Q: The target is acylphosphatase from Anaerosacchariphilus polymeriproducens.

Target sequence: MFWGKFKDFLLIGKSETINLPIFSETKIIRKSISFEGQVQNVGFRMETKLLAEKLGLTGKAINLYDGTVFVELQGTQEKIDFLITCLYQVRRIEITNYTINDLPLVEDEVSFIIR

Starting binder: SDEDAYQIAVLAFMLAISTMNYEEEIAALGGAETEEERDEHQENIEMLKDEKERFARELQRVRERKRRQ

Computed backbone of the complex, before any changes:
């Protein structure tokens, strides 16, 4: 189970027990998110890909010509919200605003890609 | 607080991610074939080390704050 792996992974480094939130939602949704700020050329798309992979989210991240990063994520609302919170922790990335919209599901999507 | 508990989960997750990436970059450096590749891996290693140590410090700080409540 993901929570078991996630908890075990976090304990490897330092011997302290970490209490993690339980992700309980099962409904799969798809969102687009347009991120604004210092978000290009700072490793944003790769960070998003790595987070999405560990959370079991699929989708894509694209640098747009206007300086924003356009992201699509498919998974549960809880995990999408958690991913966004995690991105705010990365000091080299500065998100000044983001806009979220609903998208139809993409059938049989199995990965997160950078384009 | 509940906010502190959520923040601990976020920071712990980010520490795990940065630690894993740091270790992968060190392994990748050992397989680099050009000086340019080595330089890129070394830059990434230093960045990831700084991030990893920052997340560890922040995580410890929030844990101590929560315990003192």
């Amino acid at each position: 189970m993901f929570w078991g792996k996630f908890k075990d992974f976090l304990l490897i480094g330092k011997s302290e027990t970490i209490n993690l939130p339980i992700f309980s939602e099962t409904k799969i949704i798809r969102k687009s998110i347009s991120f604004e700020g210092q978000v290009q050329n700072v490793g944003f798309r790769m960070e998003t890909k790595l987070l999405a992979e560990k959370l079991g989210l699929t989708g894509k991240a694209i640098n747009l010509y206007d300086g924003t990063v356009f992201v699509e994520l498919q998974g549960t609302q809880e995990k999408i919200d958690f991913l966004i919170t995690c991105l705010y922790q990365v000091r080299r990335i500065e998100i000044t605003n983001y806009t979220i919209n609903d998208l139809p599901l993409v059938e049989d999507e199995v990965s997160f890609i950078i384009r | 607080s509940d906010e502190d508990a959520y923040q601990i989960a976020v920071l712990a997750f980010m520490l795990a991610i940065s630690t894993m990436n740091y270790e992968e970059e060190i392994a990748a450096l050992g397989g680099a074939e050009t000086e340019e590749e080595r330089d890129e891996h070394q830059e990434n290693i230093e960045m990831l080390k700084d991030e990893k140590e920052r997340f560890a410090r922040e995580l410890q700080r929030v844990r101590e704050r929560k315990r003192r409540q």

A: All structures and outcomes here are computed predictions, and none comes from an experiment.

Q: What do the binder replacements V10Y and E51Y do?

A: They are predicted to diminish binding sharply. Val10, on the binder's first helix, sits against the target's Phe82, Thr85, Cys86 and Gln89, while Glu51, on the second helix, forms a salt bridge with target Arg92. Tyrosine may crowd the first site and removes the charge at the second, but the variant cannot be placed reliably.

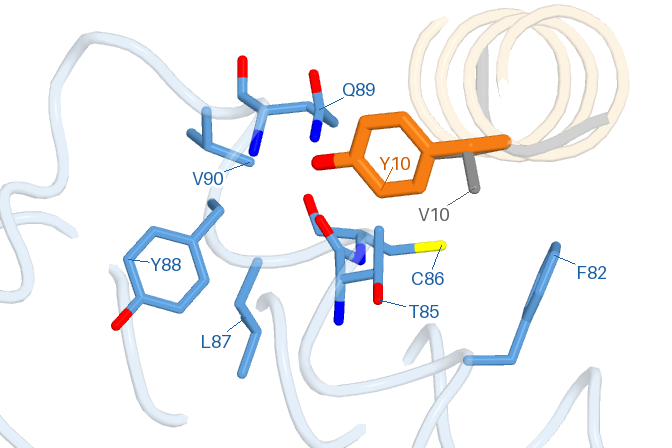
V10Y overlaid on the earlier pose near target Phe82, Cys86 and Gln89, with the old side chain gray, the new one orange and target residues blue. Dashes in these pictures mark polar contacts in a single prediction; a bond that most other predictions lack is treated as absent in the text.

Q: How do I8V and R63G fare?

A: This variant underperforms the starting design in silico. Ile8 has no lasting contact, and valine only grazes target Ile18. Glycine gives up Arg63's salt bridge to target Glu16 and may also loosen the second helix.

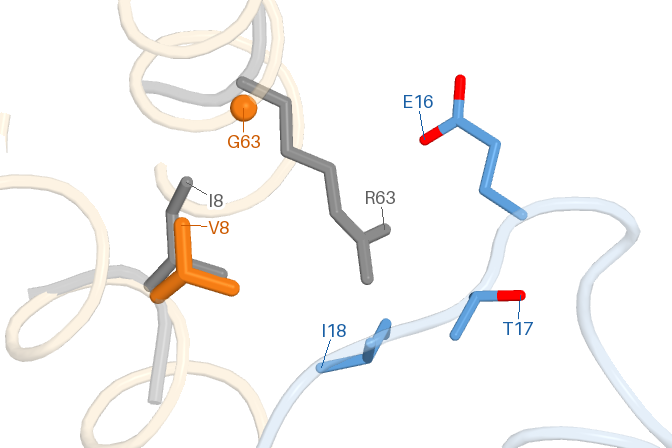
R63G and I8V with target Glu16, Thr17 and Ile18.

Q: And I8V with F55M?

A: The pair is predicted to bind much worse. Position 8 stays clear of the target. Phe55, on the second helix, rests on target Gln89, which methionine hardly reaches, although binder Leu11 now meets it. A flexible chain may substitute poorly for the flat ring.

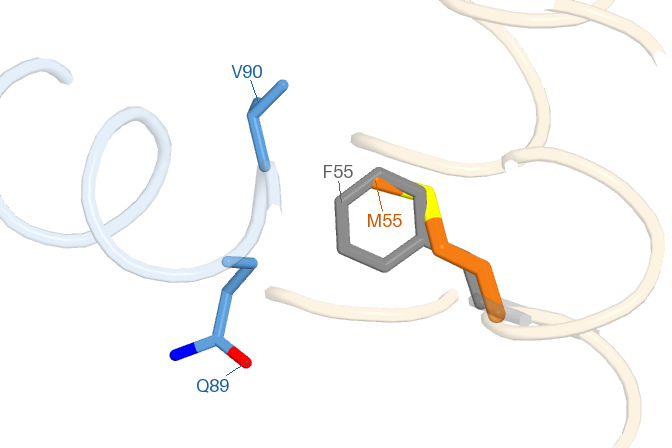
F55M near target Gln89 and Val90, with the old binder overlaid on the new pose.

Q: The next round pairs Y6F with E51Q.

A: That is expected to reduce affinity greatly. Tyr6, which lies on target Phe82 and Thr85, loses its hydroxyl, and Glu51 loses the charge that pairs with target Arg92. Both replacements roughly preserve shape, yet no dependable pose emerges to show which matters.

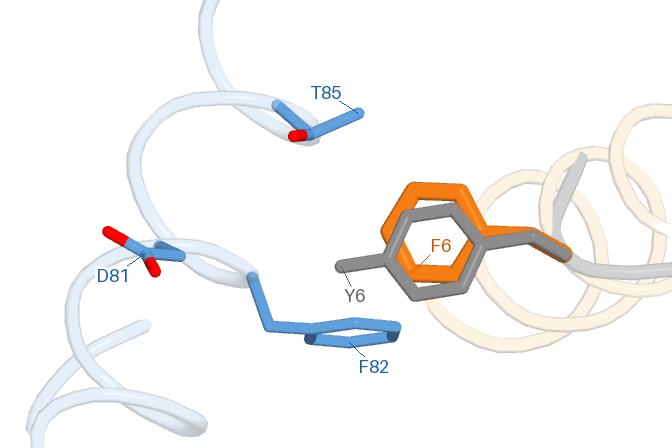
Y6F overlaid on the earlier pose beside target Asp81, Phe82 and Thr85.

Q: What about F13R and R63E?

A: They are predicted to be very harmful. Phe13 fills a largely hydrophobic patch formed by the target's Phe6, Leu51, Lys54, Leu55, Phe82 and Cys86. Arginine would bury a charge there, and Glu63 could repel target Glu16, Arg63's partner. The variant's placement is too uncertain to confirm either idea.

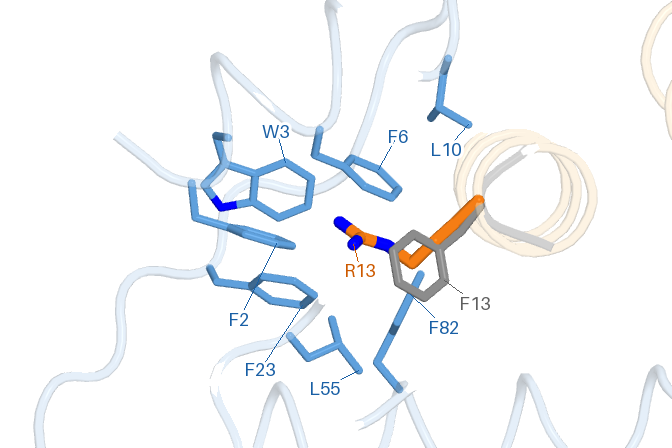
F13R overlaid on the earlier pose near target Phe6, Leu55 and Phe82.

Q: What happens with M14L and R65E?

A: This design outperforms the start in silico and becomes the incumbent. Leu14 keeps methionine's contacts with target Cys86 and Gln89 but releases Leu51. Binder Ile17 now reaches target Leu50 and Leu51, and binder Asn21 hydrogen-bonds to Glu47, while Val10 and Phe13 shed some contacts. Leucine may let the first helix settle differently, though position 65, which stays off the target, could contribute indirectly.

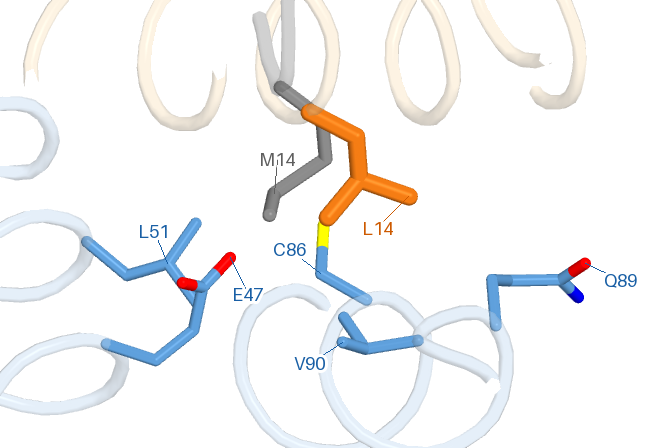
M14L with target Glu47, Leu51, Cys86, Gln89 and Val90.

Q: With those carried forward, what do N21F and E51D do?

A: Predicted binding is far worse than the incumbent's. Phe21 trades the hydrogen bond to target Glu47 for packing on Leu50, and binder Ile17 loses target Leu51. The shorter Asp51 still bridges to target Arg92 and still lies near the like-charged Glu47, so the contacts do not readily explain so large a drop.

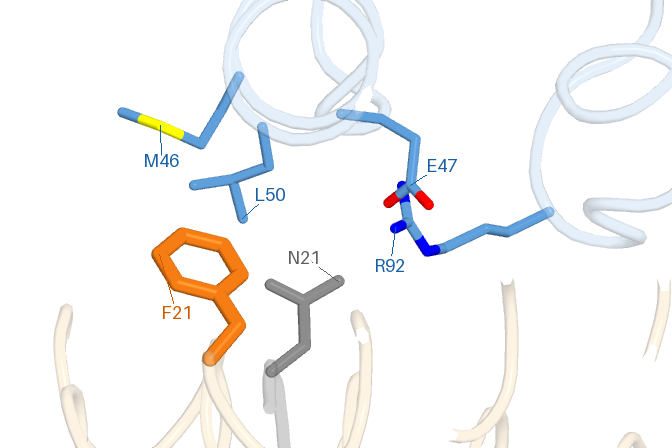
N21F with target Met46, Glu47, Leu50 and Arg92.

Q: How about Y6R and R54A?

A: The variant underperforms badly in silico. Arg6 leaves target Phe82, where tyrosine rested. On the second helix, Arg54 hydrogen-bonds to the backbone of target Gln89 and lies along Arg91 despite their like charges; alanine merely brushes Arg91. The binder shifts, plausibly because both helices lose a support.

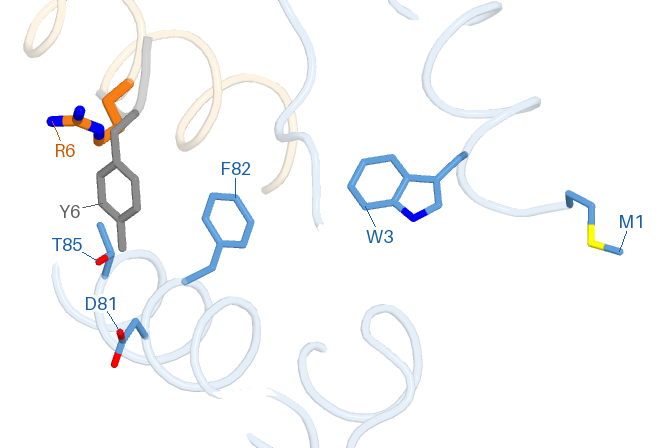
Y6R near target Asp81, Phe82 and Thr85.

Q: And L48I with R54K?

A: These are expected to reduce affinity substantially. Binder position 48 only skims target Arg92 with either residue. Lys54 still lies on target Arg91 but lacks the hydrogen bond to Gln89's backbone, suggesting that arginine's longer reach and guanidinium group matter beyond positive charge.

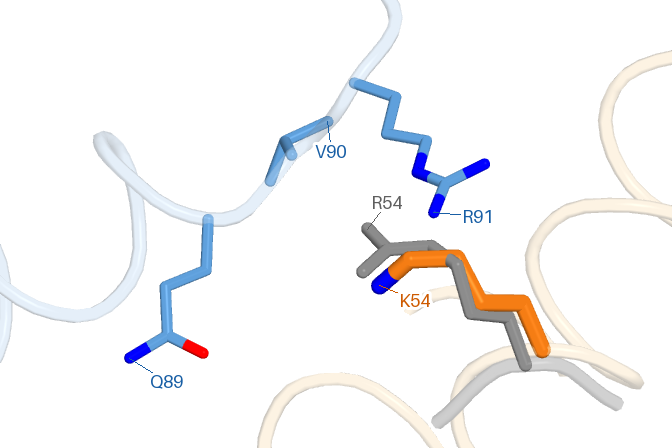
R54K with target Gln89, Val90 and Arg91.

Q: What comes of A5V and N21Y?

A: They are predicted to be harmless but bring no gain, so the incumbent stays. Val5 meets target Phe2, where alanine had no steady partner. Tyr21 drops the hydrogen bond to target Glu47 and spreads over Gly43, Met46, Leu50 and Arg92. The added packing may simply offset the lost bond.

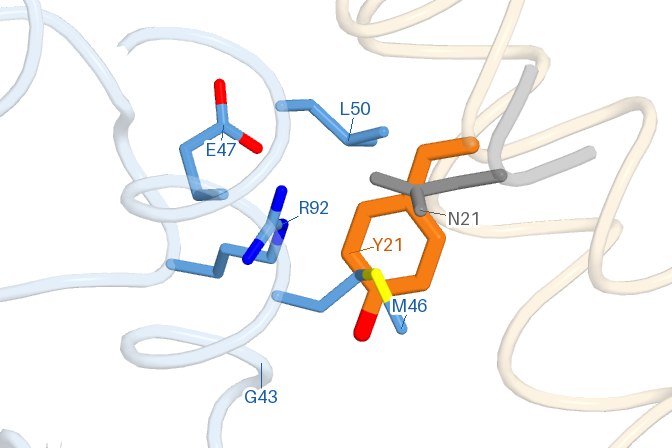
N21Y with target Gly43, Met46, Glu47, Leu50 and Arg92.

Q: What about two tryptophans, N21W and E51W?

A: Together they are predicted to diminish binding severely. Trp21 loses the bond to target Glu47 and finds no substitute. Trp51 exchanges the Arg92 salt bridge for packing on target Glu47, Leu50 and Val90. The binder moves, and its Phe13 leaves target Leu51 and Lys54, so the added bulk may disturb the central fit.

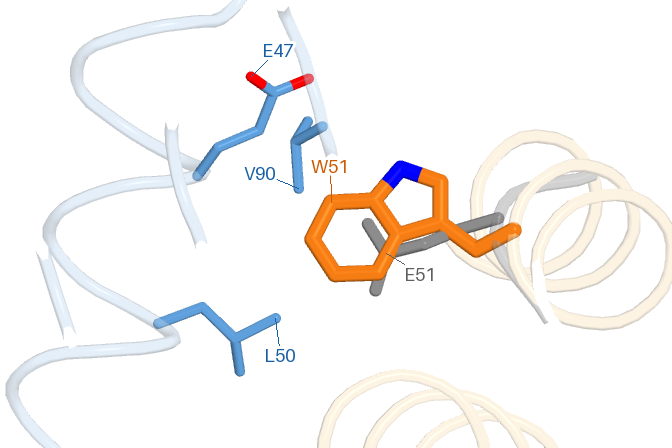
E51W near target Glu47, Leu50 and Val90, with the old binder overlaid on the new pose.

Q: How do Y6Q and M47Q compare with the incumbent?

A: They are predicted to bind far worse. Tyr6 covers target Phe82, and Met47, on the second helix, leans on target Arg92. Glutamine offers less nonpolar surface at both sites, a possible cause, though no trustworthy pose is available.

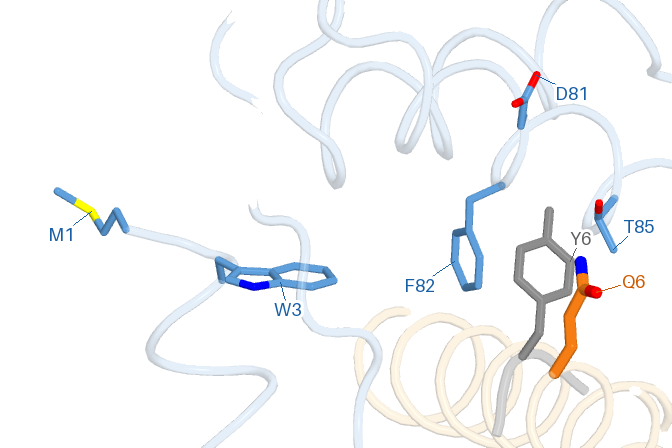
Y6Q near target Asp81, Phe82 and Thr85.

Q: The next round brings F13Y and L59A.

A: It is predicted to be strongly harmful. Tyrosine would push a hydroxyl into Phe13's site among target Leu51, Lys54, Leu55 and Phe82. Binder Leu59 has no regular target contact, but trimming it could weaken the binder's own fold. The variant's position is too uncertain to settle the cause.

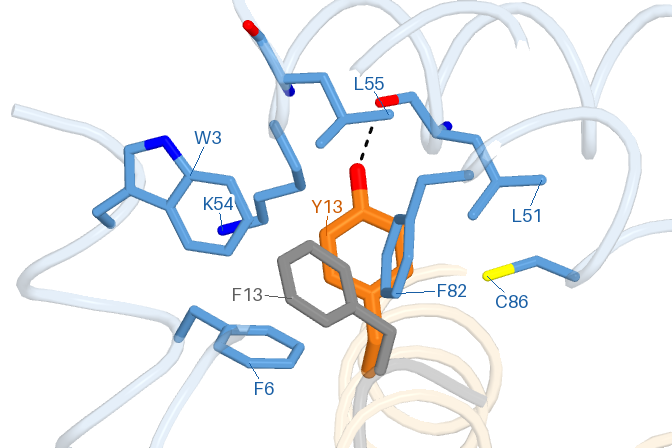
F13Y among target Leu51, Lys54, Leu55 and Phe82.

Q: What do A12E and R54D do?

A: Affinity is expected to fall steeply. Ala12 just grazes target Leu10, and Glu12 just grazes Asn19. Asp54 gains a salt bridge to target Arg91 but forfeits the bond to Gln89's backbone. The pose shifts and binder Asn21 loses target Glu47, so matching Arg91's charge appears insufficient.

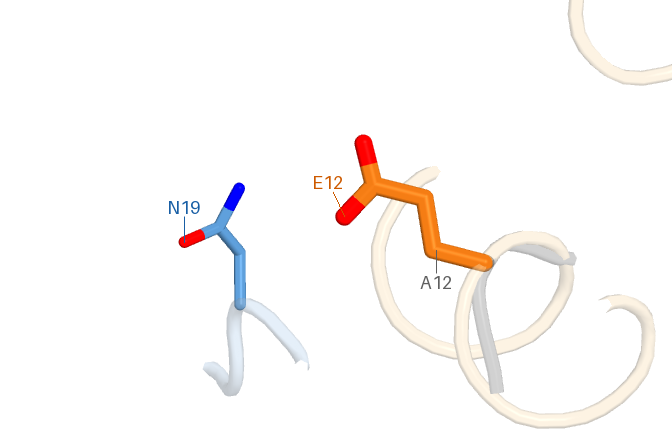
A12E near target Asn19, with the old binder overlaid on the new pose.

Q: And I17A with E51L?

A: This variant underperforms by a wide margin in silico. Ile17 nestles against target Glu47, Leu50, Leu51 and Lys54, whereas alanine makes only glancing contacts. Leu51 on the binder cannot form the salt bridge to target Arg92. The binder slides, losing the hydrogen bonds from its Asn21 and Arg54 as well.

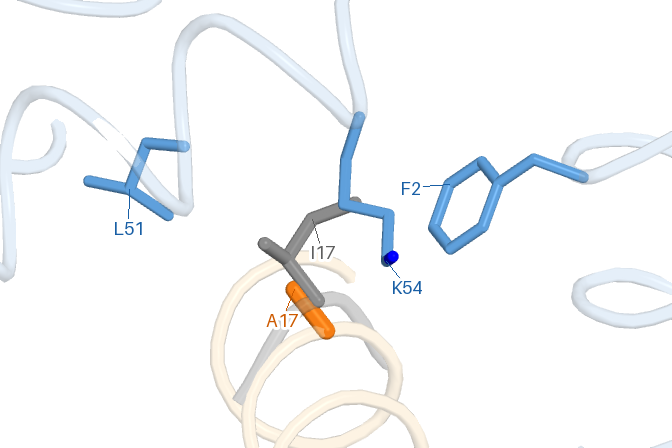
I17A near target Phe2, Leu51 and Lys54, with the old binder overlaid on the new pose.

Q: What happens with A12Q and F13L?

A: They are predicted to boost binding, giving a new incumbent. Unlike alanine, Gln12 packs against target Ile18 and hydrogen-bonds to the backbone of Asn19. Leu13 retains phenylalanine's contacts with target Leu51, Lys54, Leu55 and Phe82. As the pose adjusts, binder Gln7 bonds to target Gln89, which Leu14 leaves, and binder Ala9 reaches target Leu20. A smaller hydrophobic residue and a new loop contact may both help, but their effects cannot be separated.

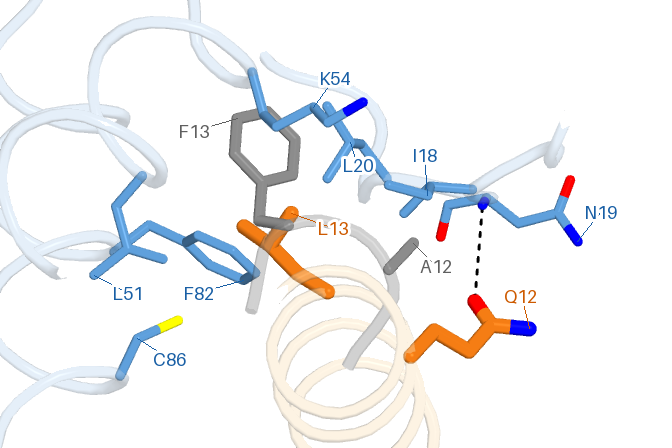
F13L and A12Q with target Ile18, Asn19, Leu51, Lys54 and Phe82.

Q: On that design, what do E51D and R67E do?

A: Predicted binding is much worse. Asp51 keeps the salt bridge to target Arg92 and no longer sits close to Glu47, but binder Asn21 loses its hydrogen bond to that glutamate. Position 67 stays off the target either way. These contacts explain the drop only in part.

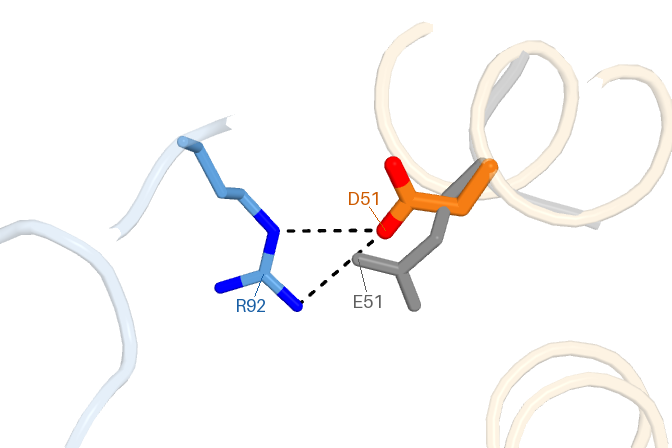
E51D beside target Arg92, with the old binder overlaid on the new pose.

Q: Which design is best overall?

A: The one carrying A12Q, F13L, M14L and R65E. It is predicted to bind far better than the start, with a confidently modelled interface.

Final binder: SDEDAYQIAVLQLLLAISTMNYEEEIAALGGAETEEERDEHQENIEMLKDEKERFARELQRVREEKRRQ

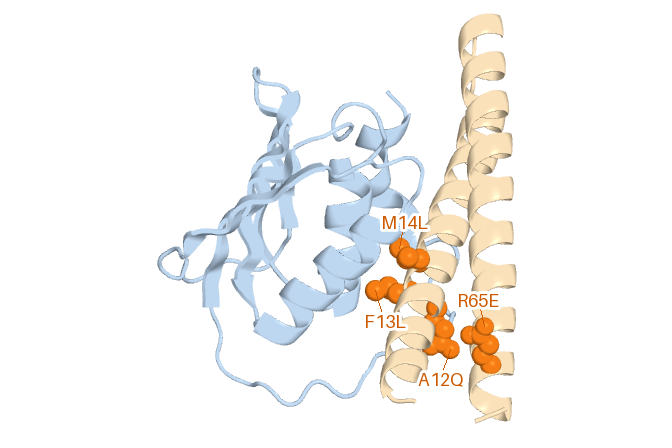
The final complex, with the target pale blue, the binder pale orange and side chains that differ from the start as orange spheres.

Q: What does this target want from a binder?

A: The predictions favor a first helix with a hydrophobic face: Tyr6, Ala9, Val10, Leu13, Leu14 and Ile17, covering the target's Leu50, Leu51, Leu55, Phe82 and Cys86. Position 13 appears to suit leucine or phenylalanine, rather than a polar or charged group. Neutral amides supply hydrogen bonds around this face, from binder Gln7, Gln12 and Asn21 to target Gln89, Asn19 and Glu47, respectively, although position 21 also tolerates tyrosine alongside A5V.

On the second helix, they favor Met47 and Glu51 against target Arg92, Arg54 reaching the backbone of target Gln89, and aromatic Phe55 on target Val90. Every variant that replaces binder Tyr6, Glu51 or Arg54 is predicted to bind far worse, even with a similar side chain. Replacing those three is best avoided, as is enlarging Val10 or shrinking Ile17, with the caution that every round changes two residues, so each position's role remains an inference.